# Fitting a nanobody to a bacterial Fur-family regulator

The site on this bacterial Fur-family transcriptional regulator posed a mixed chemical problem. Its helices presented aliphatic and aromatic side chains interspersed with charged ones, and a neighbouring loop offered exposed backbone. A binder had to cover the greasy patches while finding partners for the polar groups it took out of water.

Target sequence: MINYTDELRRHNLKATPQRLAISNALHSCGHINIDTLYELMLKKFASISLATIYKNVHLMLENSYIQEVKIPQSKTVYELTKTYHSHLVCTKCGEVEDIKLNMKPILSEVNSNSSFEISKTDVVLSGTCKNCQ

Starting nanobody (VHH): QVQLVESGGGLVQAGGSLRLSCAASGYTFSSYPMGWFRQAPGKEREGVAAMNPSETLKLYADSVKGRFTISRDKGKNTVYLQMDSLKPEDTATYYCAAFKITEDQDLKIHWGQGTQVTVSS

Folding the sequences together gives this model.
Amino acid sequence: MINYTDELRRHNLKATPQRLAISNALHSCGHINIDTLYELMLKKFASISLATIYKNVHLMLENSYIQEVKIPQSKTVYELTKTYHSHLVCTKCGEVEDIKLNMKPILSEVNSNSSFEISKTDVVLSGTCKNCQ
Amino acid sequence: QVQLVESGGGLVQAGGSLRLSCAASGYTFSSYPMGWFRQAPGKEREGVAAMNPSETLKLYADSVKGRFTISRDKGKNTVYLQMDSLKPEDTATYYCAAFKITEDQDLKIHWGQGTQVTVSS
């Protein structure tokens, strides 16, 4: 089990047992939807309320400790905040894989065709993972 | 003074549907997380659904997943609970709730007055 106490505090979050458990679930699963996270938390904290799960996820999102990965036609999943990366999504099994892309050529093309100042990029690529080929 | 007023409850047969509404008065709740709770006679109040202001984070109790949908109308300061495929076990008083998360990261809940939902077999 990894201790996320310092990382939580760097994001202005108190390091509670529930937040440590959420952090470890996200680390172990990589990407997880809210319903599955709630099921895992109930196994560890039998009396945890829906409101408490909501509070912790909400605070983690607001403090950029976790982030959403929006998947077309699928439930949003959550991950621990990392350096910039993109996502590959298997259309057959729903597996999500992280990938680091060189965005410079893409942004250069945008700058050549637009006067927009780009402040954020968000790339999701859909395909078939190795296990589903 | 802040008031949350639920409406849309009533008697419905099993398998039926109801839509609960929650209107806020005395403040704009577009910036608050909102939720629905329910309490059956002799039981503790339990969370049913919760939603952040942007509707990007929604959480449901296992007993209602796939049957209930929380939503909001930003222009009307109103939150909804669409309840489909109702079961007798859904019979309860349903409460709208506004969540305030304090600086101490505690949850403060402001409750509505409740609306009765009765599901007959």

Residues are numbered sequentially along each chain, not by an antibody scheme. All structures here were modelled, so every effect on binding should be read as a prediction rather than a measurement. Each mutant was built on, and compared with, the best design so far, called the current lead.

## 1. L57→D

The binder's L57, in CDR2, rested against the target's I34, Y54 and V57. Replacing it with aspartate was predicted to be strongly deleterious, and the starting design remained the current lead. No reliable binding pose emerged. Aspartate is shorter than leucine and charged, so it probably gave up hydrophobic contact while placing a carboxylate in nonpolar surroundings.

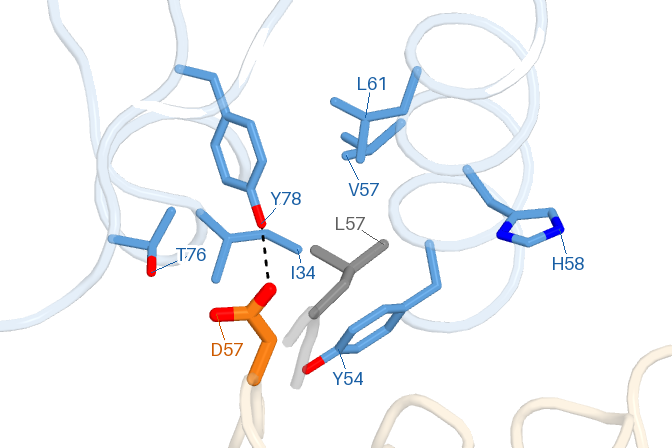
L57→D near the target's I34, Y54 and V57, with the old side chain gray, the new one orange and target residues blue. Each close-up shows one of several predicted models, with close polar atoms joined by dashes; the text goes by what most predictions agree on, which may be fewer bonds.

## 2. L59→F and D104→R

The binder's L59, in CDR2, nestled among the target's Y38, L50, I53 and Y54, while D104, in CDR3, made a backbone hydrogen bond with the target's K14. Together the mutations were expected to reduce affinity sharply, and both were dropped. The complex could not be modelled with confidence. Phenylalanine may have been too bulky, or arginine may have been repelled by K14; the pair did not separate these possibilities.

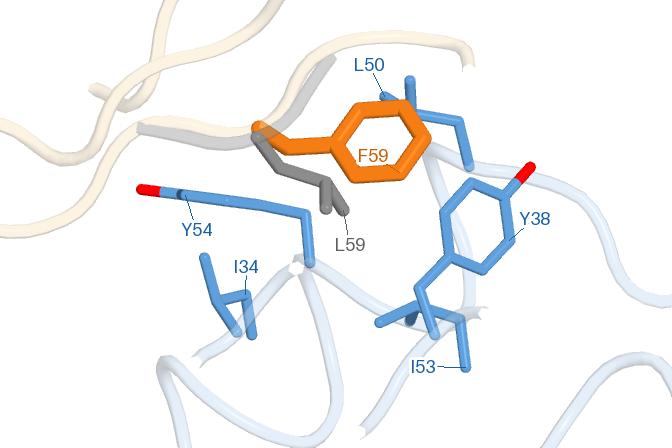
L59→F laid onto the earlier design's pose, beside the target's I34, Y38, L50, I53 and Y54.

## 3. T28→N

The binder's T28, in CDR1, had no persistent contact with the target. The change to asparagine was predicted to be neutral and was not kept. Asparagine made no lasting contact either, as might be expected when one small polar residue replaces another outside the interface.

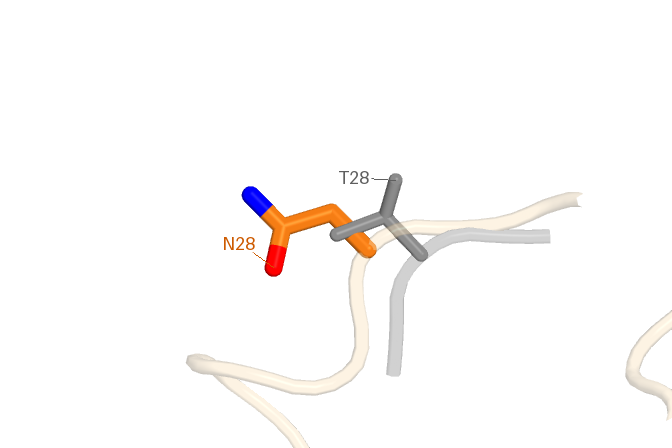
T28→N, with no target residue close enough to be drawn.

## 4. P33→M

The binder's P33, in CDR1, lay against the target's Y54. Methionine here brought a large predicted loss and was discarded. The mutant had no dependable pose. Several binder residues already surrounded Y54, so a long side chain plausibly found no room.

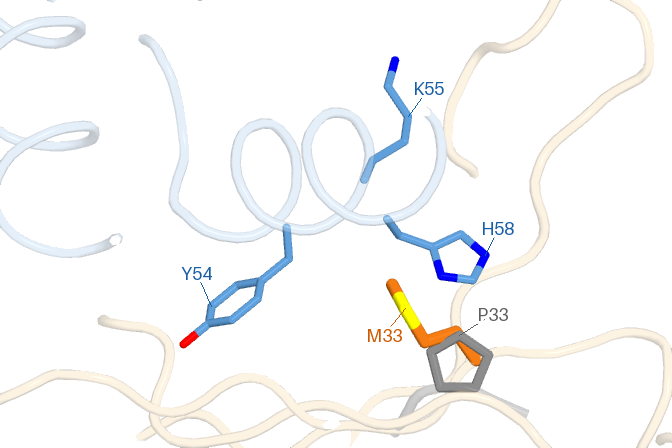
P33→M beside the target's Y54, K55 and H58.

## 5. F99→L and Q105→E

Both positions belonged to the binder's CDR3. F99 contacted the target's Y54. Q105 hydrogen-bonded to the target's R19 and to the backbone of N12 and K14, touched L13, R19 and L59, and used its own backbone to bond with K55.

The pair was expected to leave affinity about the same, so the current lead stood. L99 still reached Y54, and the binder's L57 picked up the target's Y78. E105 formed a salt bridge with R19 and kept the bonds to K14 and K55, but lost N12 and L13. The new charge pairing may simply have offset those losses.

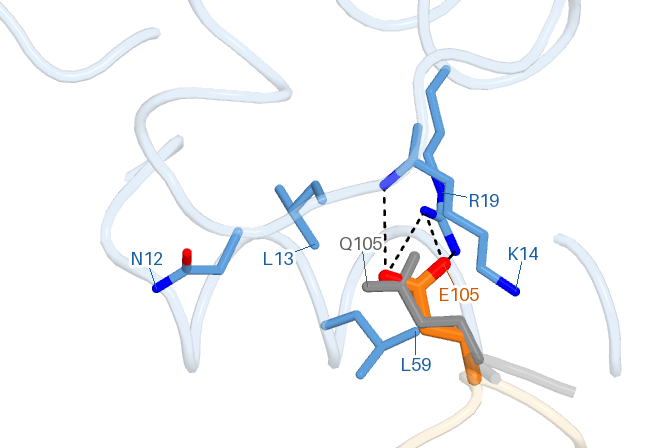
Q105→E among the target's N12, L13, K14, R19 and L59.

## 6. L59→I and K108→H

The binder's L59 sat in the pocket formed by the target's Y38, L50, I53 and Y54, whereas K108, in CDR3, had no stable target contact. This mutant was predicted to strengthen binding and became the current lead, carrying both mutations forward.

I59 retained leucine's partners and added the target's I34; H108 stayed out of contact. Isoleucine branches nearer the backbone and may have filled the pocket better, although neither mutation was tested alone.

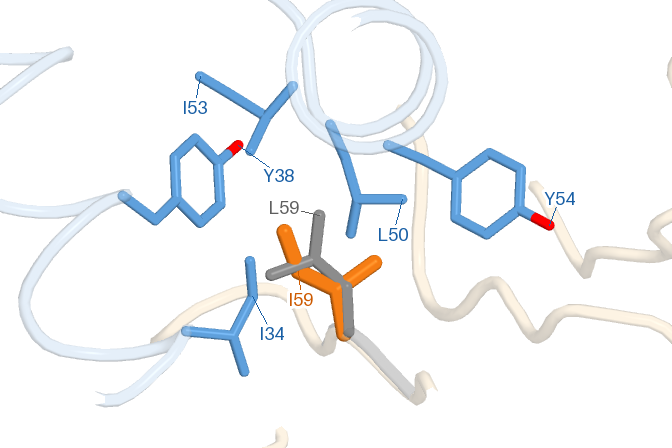
L59→I among the target's I34, Y38, L50, I53 and Y54.

## 7. F99→L

In the current lead, the binder's F99 touched the target's A51 and Y54. Leucine on its own was predicted to be neutral and was not adopted. It kept Y54 but lost A51, while the binder's L57 gained the target's H58. An aromatic ring therefore seemed dispensable at position 99.

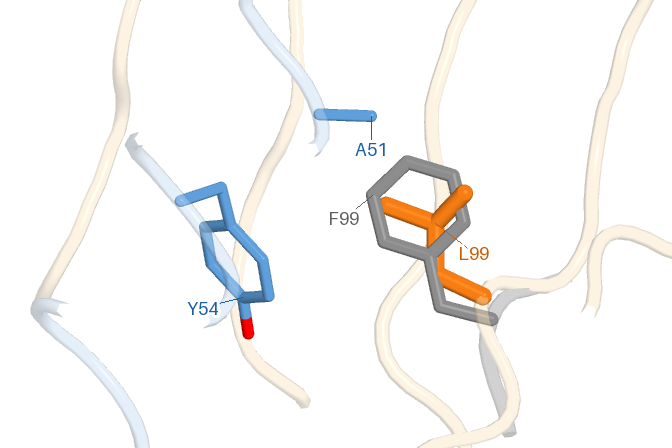
F99→L next to the target's A51 and Y54.

## 8. D106→E

The binder's D106, in CDR3, only grazed the target's K55. Lengthening it to glutamate was expected neither to help nor to hurt, and aspartate stayed. E106 was just as peripheral, suggesting that the extra methylene created no useful interaction.

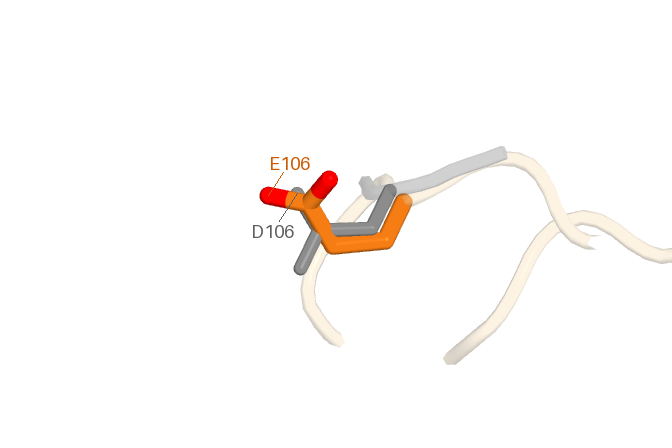
D106→E, with no target residue near enough to appear.

## 9. T56→N and Q105→D

The binder's T56, in CDR2, lightly brushed the target's E68 and Y78. Q105 held its hydrogen-bond network with the target's N12, K14, R19 and K55, alongside contacts with L13 and L59. The combination was predicted to weaken binding and was set aside.

N56 hydrogen-bonded to E68, and the binder's L57 gained the target's H58. D105 formed a salt bridge with R19 and kept the target's K55 and L59, but lost N12, L13 and K14. Unlike glutamate, aspartate was probably too short to reach that loop, though a cost from N56 could not be excluded.

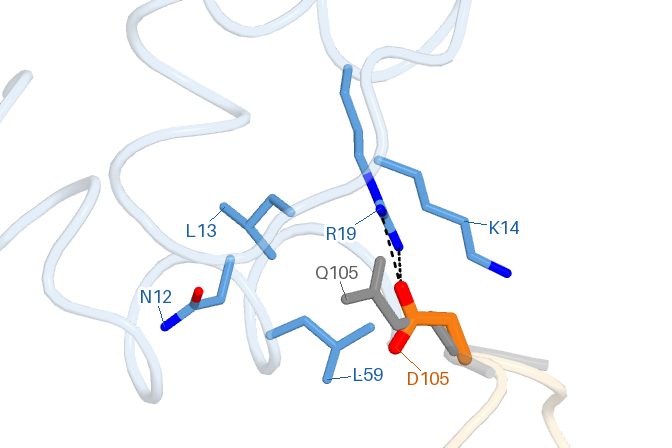
Q105→D near the target's N12, L13, K14, R19 and L59.

## 10. K58→A

The binder's K58, in CDR2, made only glancing contact with the target's I34. Trimming it to alanine was expected to hurt, so the current lead was unchanged. A58 skimmed I34 in much the same way, and the contacts did not explain the result.

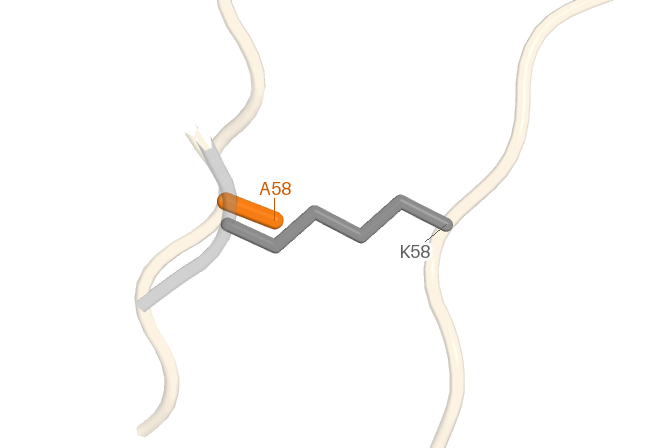
K58→A, with no target residue within drawing range.

## 11. P33→G

The binder's P33 still leaned on the target's Y54. Substituting glycine produced a large predicted gain, and this mutant became the current lead.

G33 itself hardly contacted Y54, but the binder's L107 now reached that ring, and T56 hydrogen-bonded to the target's E68. Q105 lost its packing against the target's R19 and its backbone bond to K55. Removing the proline ring may have freed space or backbone motion, letting the loops settle around Y54. A shortage of space would also fit the result with methionine.

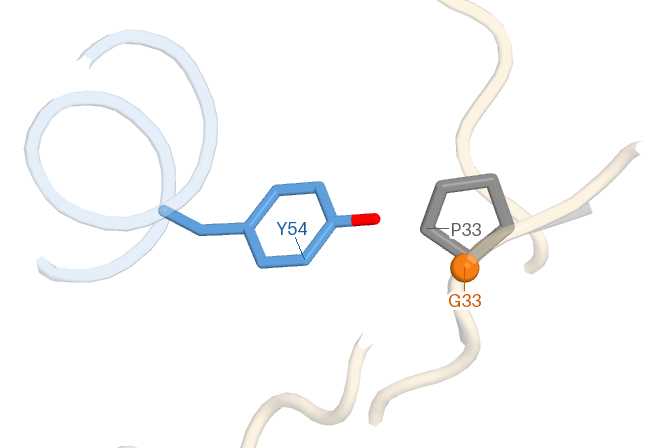
P33→G beside the target's Y54.

## 12. K58→A and F99→M

The binder's K58 remained at the fringe of the target's I34, and F99 lay against the target's Y54. The pair was predicted to be beneficial, and both mutations entered the current lead.

M99 kept Y54, while A58 faintly touched I34 and Y78. Elsewhere, the binder's N52 gained contact and a hydrogen bond with the target's H58, Q105 gained a backbone bond to R19, and T56 lost its bond to E68. Flexible methionine may have fitted better around Y54, but it was never tested alone. K58→A had been a predicted loss before G33 was present, so its effect may have depended on the surrounding sequence, or been outweighed.

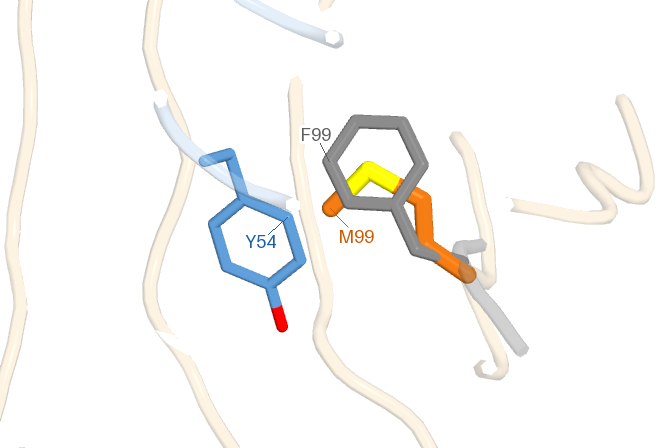
F99→M against the target's Y54.

## 13. L107→G

The binder's L107, in CDR3, covered the target's A51, Y54 and K55. Glycine was predicted to weaken binding greatly and was rejected. The modelling settled on no convincing pose. Deleting the side chain probably left a gap over this helix and may also have loosened CDR3.

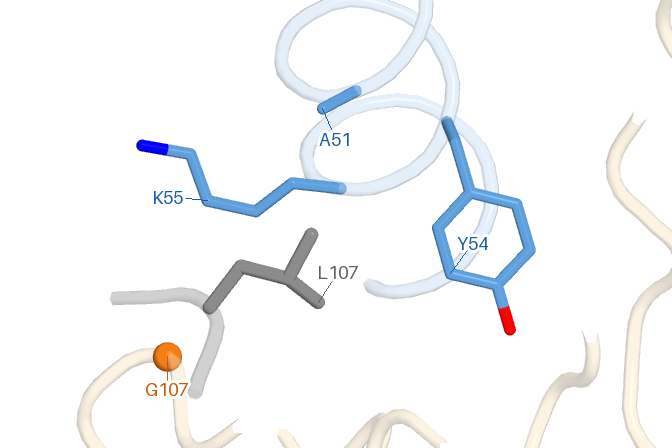
L107→G placed on the earlier design's pose, near the target's A51, Y54 and K55.

## 14. P53→T and L107→S

The binder's P53, in CDR2, was in marginal contact with the target's Y54 and H58, while L107 spanned A51, Y54 and K55. A steep predicted loss followed, leaving the current lead in place. The binding arrangement became uncertain. Small, polar serine probably could not replace leucine's hydrophobic surface, echoing the glycine mutant; the separate effect of P53→T remained unknown.

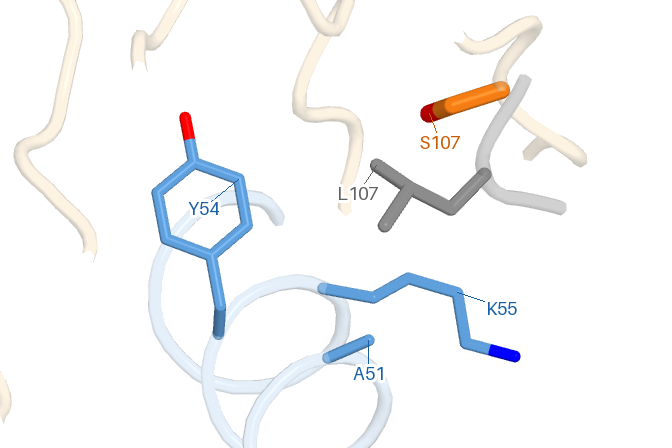
L107→S superimposed on the earlier design's pose, by the target's A51, Y54 and K55.

## 15. L57→G and I59→F

The binder's L57 contacted the target's I34, Y54, V57 and H58, and I59 fitted among I34, Y38, L50, I53 and Y54. These mutations were expected to reduce affinity severely, and neither was retained. No trustworthy pose was found. Glycine presumably removed a hydrophobic anchor, while phenylalanine may have overfilled the neighbouring pocket, but their contributions could not be separated.

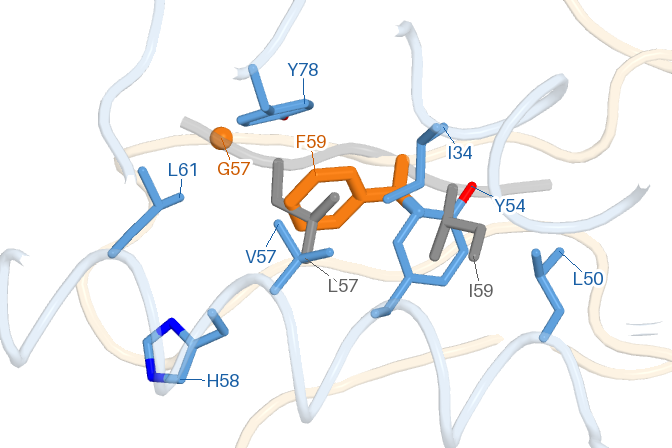
L57→G and I59→F near the target's I34, L50, Y54, V57 and H58.

## What the predictions favored

The best design was mutant 12, carrying P33→G, K58→A, L59→I, F99→M and K108→H. It was predicted to bind far better than the starting nanobody, with a confidently modelled interface.

Final sequence: QVQLVESGGGLVQAGGSLRLSCAASGYTFSSYGMGWFRQAPGKEREGVAAMNPSETLAIYADSVKGRFTISRDKGKNTVYLQMDSLKPEDTATYYCAAMKITEDQDLHIHWGQGTQVTVSS

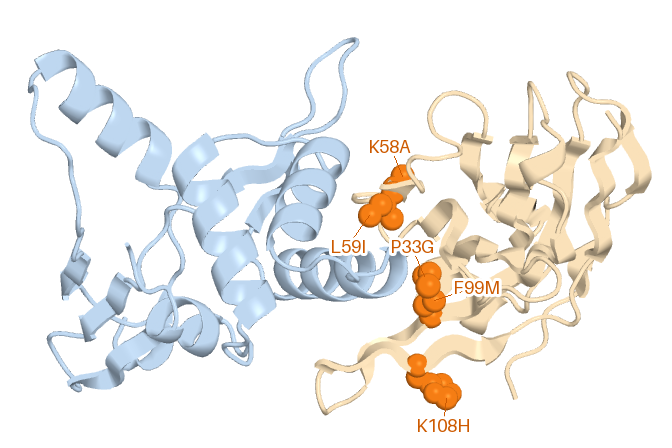
The final complex, with the target pale blue, the binder pale orange and side chains differing from the start shown as orange spheres.

The modelled interface centred on the target's Y54, enclosed by the binder's A50, N52, L57, I59, M99 and L107. The predictions favored medium-sized nonpolar side chains here: leucine at 57 and 107, isoleucine at 59, and methionine at 99, where phenylalanine and leucine were also tolerated. At position 33 they favored glycine, apparently to leave room. The binder's I101 extended the contact across the target's K55, H58 and L59.

Polar interactions lined the edges. The binder's N52 bonded to the target's H58, and framework K65, never varied, formed a salt bridge with the target's D35. Binder position 105 appeared to need a polar side chain long enough to reach both R19 and the loop around K14, such as glutamine or glutamate.

The predictions argued against aspartate at binder position 57, bulk at 33 and loss of the leucine at 107. Phenylalanine at 59 and aspartate at 105 also looked unfavorable, though each was seen only alongside another mutation.